User: The target is a ZP domain-containing protein from Siluriformes.

Target sequence: MPTAIEGIGGVISRYLSTEGSYQITMIPYTDATFQFPLFGNVTLEVNHQMYIAVQVDQFDSTQIGLVLDSCWATPVKQTDYSVRWDLISNECPNPNDGTVAVLQNGVSTTSYFSFRMFTFTSFSTKIYLHCQVHLCLLEKGNCAQPCPGELSRRRRAVDFYDSAAITMEF

Starting nanobody, numbered sequentially: QVQLQESGGGLVEAGGSLRLSCLGSGLISSLPAMGWFRQAPGKEREFVASINRSGDITNYADSVKGRFTISRDNAKNTVYLQMSSLKPEDTAVYYCAGLRGRDSEVWGQGTQVTVSS

The predicted pose of the binder on its target:
Amino acid sequence: MPTAIEGIGGVISRYLSTEGSYQITMIPYTDATFQFPLFGNVTLEVNHQMYIAVQVDQFDSTQIGLVLDSCWATPVKQTDYSVRWDLISNECPNPNDGTVAVLQNGVSTTSYFSFRMFTFTSFSTKIYLHCQVHLCLLEKGNCAQPCPGELSRRRRAVDFYDSAAITMEF
Amino acid sequence: QVQLQESGGGLVEAGGSLRLSCLGSGLISSLPAMGWFRQAPGKEREFVASINRSGDITNYADSVKGRFTISRDNAKNTVYLQMSSLKPEDTAVYYCAGLRGRDSEVWGQGTQVTVSS
Repeated sequence: MPTAIEGIGGVISRYLSTEGSYQITMIPYTDATFQFPLFGNVTLEVNHQMYIAVQVDQFDSTQIGLVLDSCWATPVKQTDYSVRWDLISNECPNPNDGTVAVLQNGVSTTSYFSFRMFTFTSFSTKIYLHCQVHLCLLEKGNCAQPCPGELSRRRRAVDFYDSAAITMEF
Repeated sequence: QVQLQESGGGLVEAGGSLRLSCLGSGLISSLPAMGWFRQAPGKEREFVASINRSGDITNYADSVKGRFTISRDNAKNTVYLQMSSLKPEDTAVYYCAGLRGRDSEVWGQGTQVTVSS
């Protein structure tokens, strides 16, 4: 039986200030075109495929990459909670969740992933989505390391510019 | 598959203590998280406490914070709930549960805790 999930989609920002300010946002979408963001109170079916964009402004997309280091869900609004489900670990999809796809990571100021919506059933009717990200310089290619099953080309380590954590409620 | 069995429930006077145990029949360390829930007669089942795989992160319902402690001993394949300063409103069937997948769980049979005034 499908369970409707109600939540508040939206933009959550963080500033890094030594060079001025910029904003990192996480925006949910219902399809892979990334044209129609979900804002406000929405009702989502369990097993609906969610598409997530995480992006940083103020930078040239040919010079700065945003890397999704990890993304995970929790049943309460707390990034460090004992009950959690990993979606992305070590920049790659959790191998124990076949619904997760990393669509774009570390090649521009925007990274994209998707997963099938769920709840923690008895723990909560809501999920909170968290991502840890960092920014890096796109000197000679992709900032993110290849995942298992991709064409393997070792990338040299690049300087991290900054890092942040961002959270969205569903 | 992991199966869970609770023990340690019983009758206790208000202010007393009990320790509940949850023994697994497969490795509970294979589960990302474990927790305790309780259900009083005529009420919905409610969350009590949770613990992650390594045991270093724990979380509690507000109603039990400071009185209950969840812990685990992976060598004994067991999760514990130490209950102290028990109140009559703690009377319930207590269930051990584990997160098996992102939206699936394994549950024990439950153990009755009765706190008399």

Reply: All structures and effects here are computed predictions, with no experimental confirmation.

User: What does A33->V + L99->I + G101->P + R102->Y do to the nanobody?

Reply: It is expected to hurt badly. In CDR3, R102 originally forms a salt bridge with target D97 and hydrogen bonds with T99 and R116. Tyrosine cannot supply that charge, but the variant has no reliable placement, and no single mutation can be blamed.

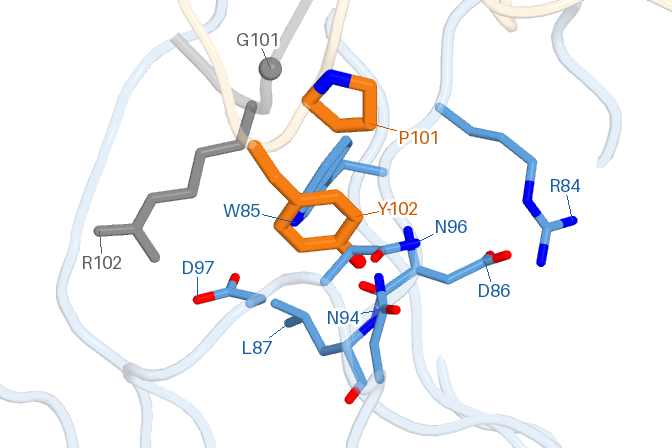
R102->Y and G101->P overlaid on the parent pose near target W85 and D97, with old side chains gray, new ones orange and target residues blue. Throughout, dashed lines are the polar contacts of just the one model drawn; the discussion ignores those that don't recur across predictions.

User: And E105->R alone?

Reply: Affinity is expected to fall sharply. The CDR3 glutamate hydrogen bonds with target T121 and S122, including the S122 backbone. Arginine only grazes this loop, probably because its side chain donates hydrogen bonds where glutamate accepts them.

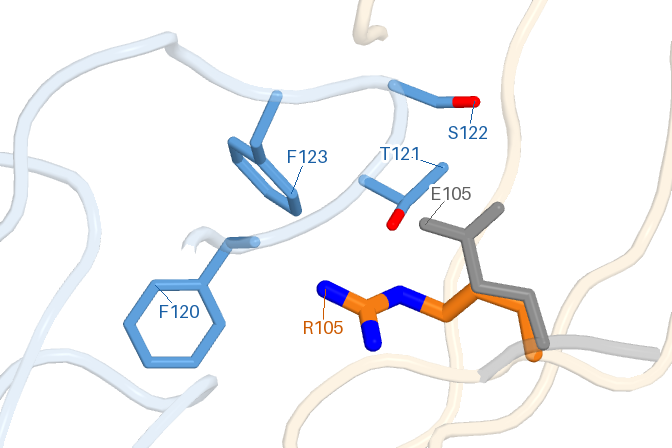
E105->R beside target T121 and S122.

User: What about N59->L?

Reply: This is expected to be a much weaker binder. N59, in CDR2, rests against target Y81 and hydrogen bonds with the side chain and backbone of S82. Leucine is similar in size but cannot make those bonds, which may be why the pose becomes uncertain.

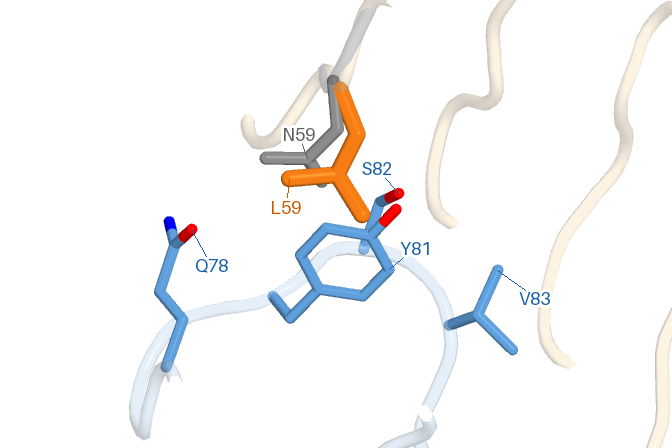
N59->L overlaid on the parent pose near target Y81 and S82.

User: How does I51->K + I57->T + G101->Y + R102->M fare?

Reply: It is expected to reduce affinity greatly. I57 loses some of the bulk it sets against target D80 and S82, and methionine cannot keep R102's salt bridge. No dependable complex emerges, so the cause is unresolved.

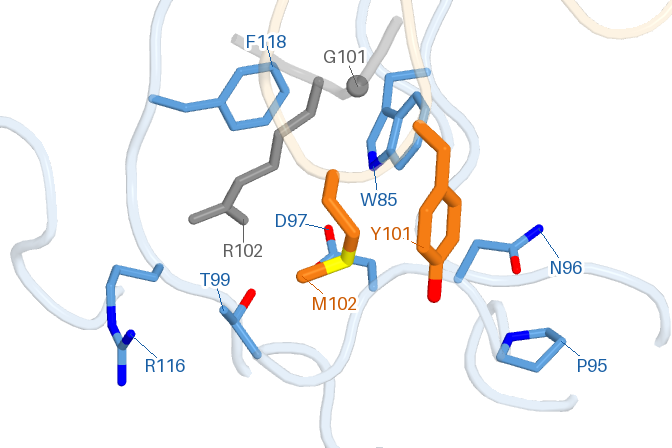
R102->M and G101->Y overlaid on the parent pose near target W85 and D97.

User: What happens with P32->F?

Reply: It is expected to help, and this variant becomes the parent sequence. The CDR1 proline lies against target W85 alone, while phenylalanine also reaches R84 and F120, plausibly filling out an aromatic cluster. Nanobody A97 and L99 gain contact with target F123, while framework F37 loses S122 and F47 loses F123.

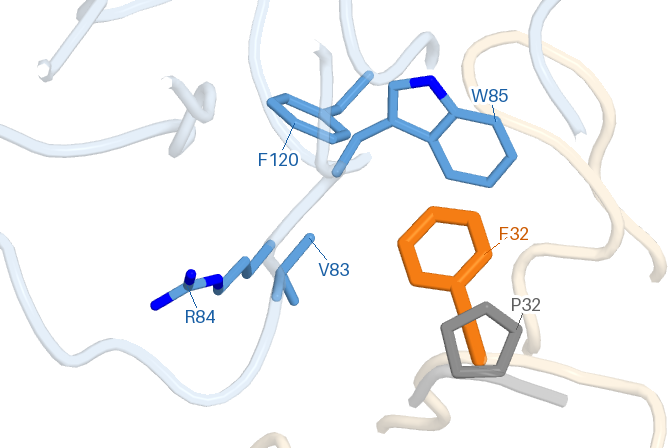
P32->F among target R84, W85 and F120.

User: Building on that, what about I57->F?

Reply: A weaker binder is expected. In the parent sequence, this CDR2 isoleucine touches target Y81 and S82, whereas phenylalanine keeps only S82. The flat ring may fit this loop less well than a branched chain.

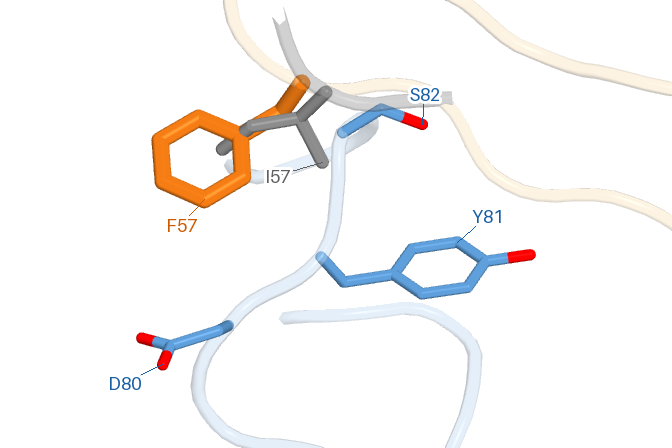
I57->F near target Y81 and S82.

User: And I51->R?

Reply: This is expected to hurt considerably. Both residues merely brush target S82, yet F32 loses target R84 and F120, and A97 loses F123. Position 51 usually faces a nanobody's core, so a charge there may disturb the binding loops indirectly.

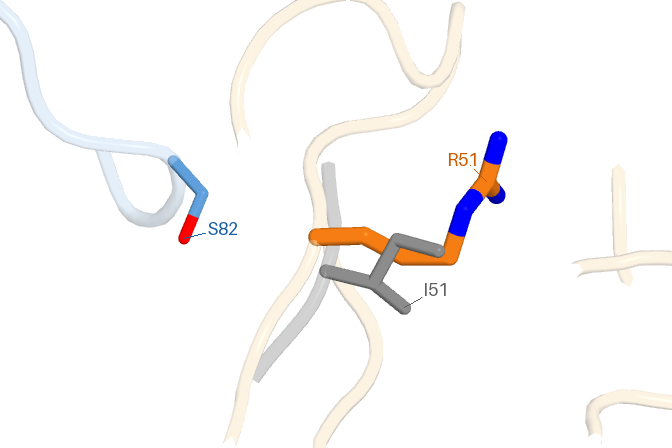
I51->R near target S82.

User: What does N59->Q do?

Reply: It is expected to reduce affinity steeply. Glutamine still meets target Y81 but loses the hydrogen bonds to S82. The amide is the same, so the extra carbon probably puts it out of position.

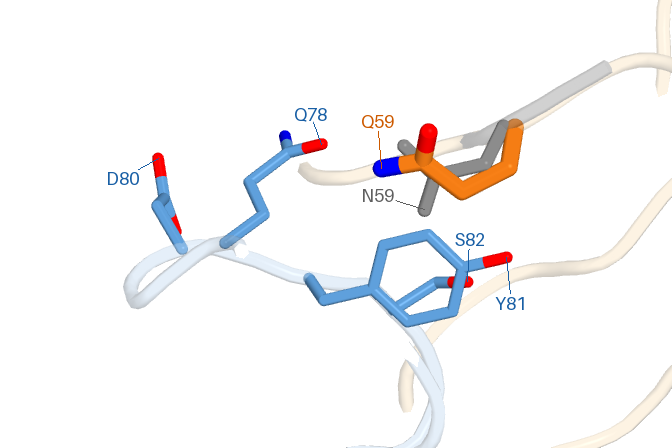
N59->Q beside target Y81 and S82.

User: How about I51->K + N52->S + T58->S + N59->P?

Reply: A far weaker binder is expected, with no trustworthy pose. All these CDR2 positions lie near target S82. Proline cannot reproduce N59's hydrogen bonds and lysine puts a charge at 51, but their effects cannot be separated.

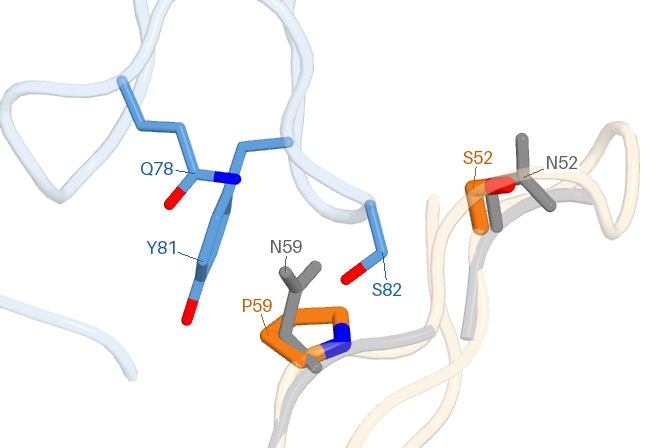
N59->P and N52->S overlaid on the parent pose near target Y81 and S82.

User: And G35->D + S50->Q + N52->M + E105->D?

Reply: Together they are expected to hurt severely, and the placement is uncertain. S50 and N52 are small partners for target S82, so longer chains may crowd it. Aspartate at 105 may also fall short of target T121 and S122.

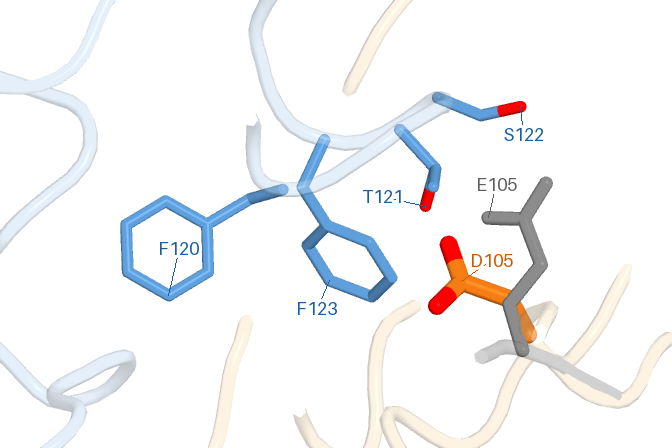
E105->D overlaid on the parent pose near target T121 and S122.

User: What about F32->P + A33->E + I57->D + D103->G?

Reply: Affinity is expected to drop a long way. The variant gives up the F32 ring and puts acids where A33 meets target V83 and I57 meets Y81. Charge may suit those nonpolar contacts poorly, though there is no reliable pose to check.

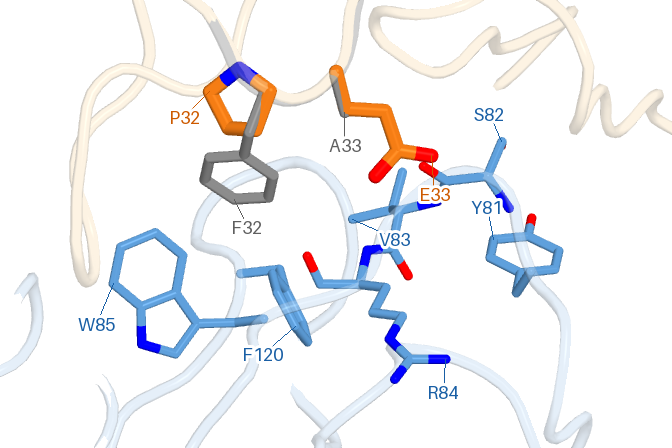
F32->P and A33->E overlaid on the parent pose near target V83 and W85.

User: What does D103->T do?

Reply: It is expected to leave affinity about the same, so the parent sequence stays. Either residue only skims target F118, T119 and T121, suggesting that this CDR3 charge contributes little.

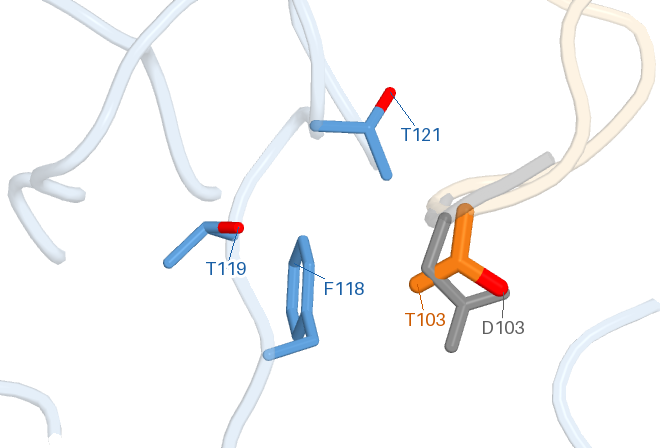
D103->T near target F118, T119 and T121.

User: And F32->T + A33->S + S50->E + N59->W?

Reply: This is expected to be a much weaker binder. It removes the ring beside target W85 and replaces the hydrogen-bonding partners of S82 with larger residues. Either could matter, as the variant cannot be placed with confidence.

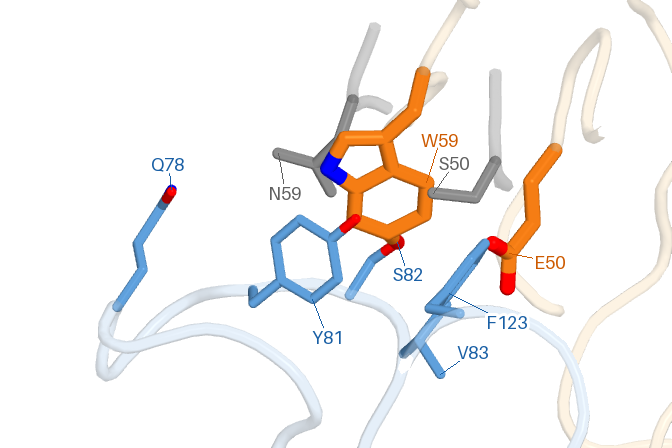
N59->W and S50->E near target Y81 and S82.

User: How does L31->F + G101->T + R102->P + D103->T fare?

Reply: It is expected to enhance affinity, and all four mutations enter the parent sequence. R102's salt bridge to target D97 goes, but proline keeps W85 and F118, adds F120, and forms a backbone-to-backbone hydrogen bond with T121. T101 sits against target W85, which glycine only grazed. F31 makes no stable contact, and T103 stays peripheral.

Nanobody F37 and F47 regain their contacts and I57 reaches target D80, while A97 loses F123 and E105 loses its bond to T121. A stiffer CDR3 fitting the aromatic patch is a plausible reason, but no single mutation can take the credit.

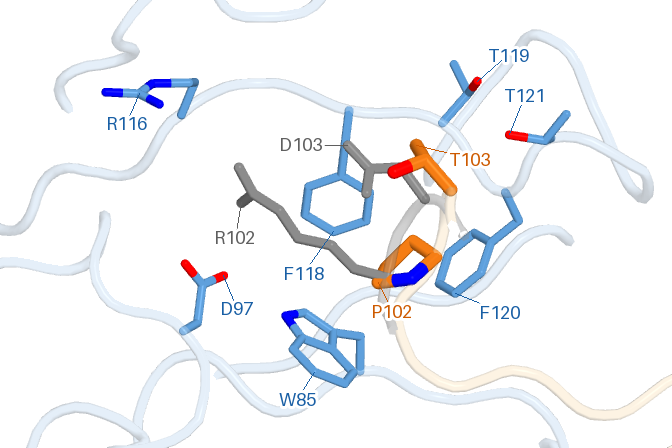
R102->P and D103->T near target W85, F118, F120 and T121.

User: From there, what about N52->S + N59->Q + L99->V + E105->S?

Reply: It is expected to hurt heavily, leaving no convincing pose. N59->Q is already costly alone, and shorter chains at 99 and 105 may no longer reach target F123 and S122.

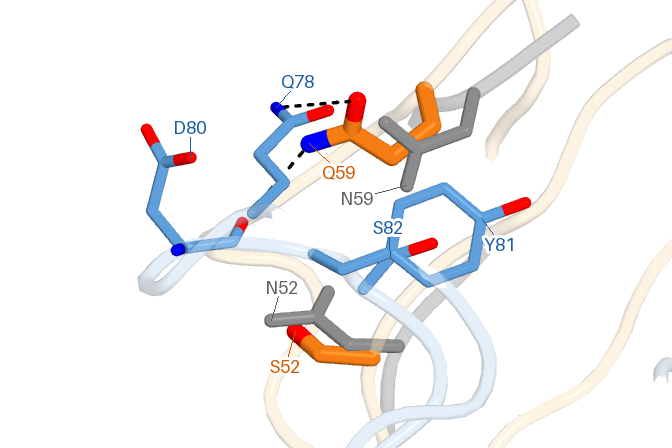
N59->Q and N52->S near target Y81 and S82.

User: And F32->G?

Reply: A large loss of affinity is expected. Phenylalanine here contacts target V83, R84, W85 and F120, while glycine only brushes S82. Nanobody L99 shifts from target F123 to F120, and T103 and E105 engage T121, apparently without making up for the missing ring.

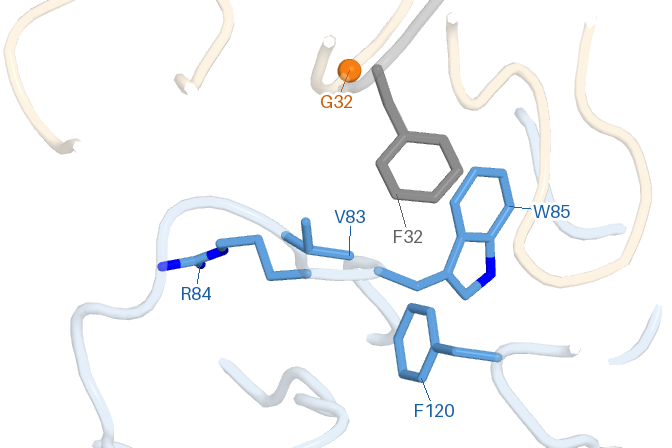
F32->G beside target V83, R84, W85 and F120.

User: Which design comes out best, and what does this target want?

Reply: The best carries L31->F + P32->F + G101->T + R102->P + D103->T. It is expected to be a much stronger binder than the start, and its modelled interface is confident.

Final sequence: QVQLQESGGGLVEAGGSLRLSCLGSGLISSFFAMGWFRQAPGKEREFVASINRSGDITNYADSVKGRFTISRDNAKNTVYLQMSSLKPEDTAVYYCAGLRTPTSEVWGQGTQVTVSS

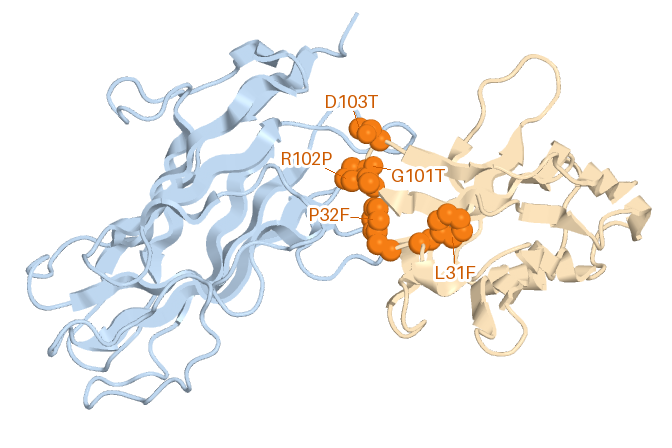
The final complex, with the target pale blue, the nanobody pale orange and side chains that differ from the start as orange spheres.

The predictions favor nonpolar cover for target W85, F118 and F120, with an aromatic ring at nanobody position 32 and, as part of a combined change, T101 and P102. The salt bridge to target D97 is dispensable in that setting. Nanobody A33 meets target V83, while F37, F47 and L99 surround F123.

The polar contacts appear to need precise geometry: asparagine at 59, alongside S50, for target S82, and glutamate at 105 for target S122. Isoleucine is favored at 51 and 57, while 103 accepts aspartate or threonine. The predictions argue against stripping the side chain from 32, putting arginine at 51 or 105, phenylalanine at 57, or even a close relative of asparagine at 59.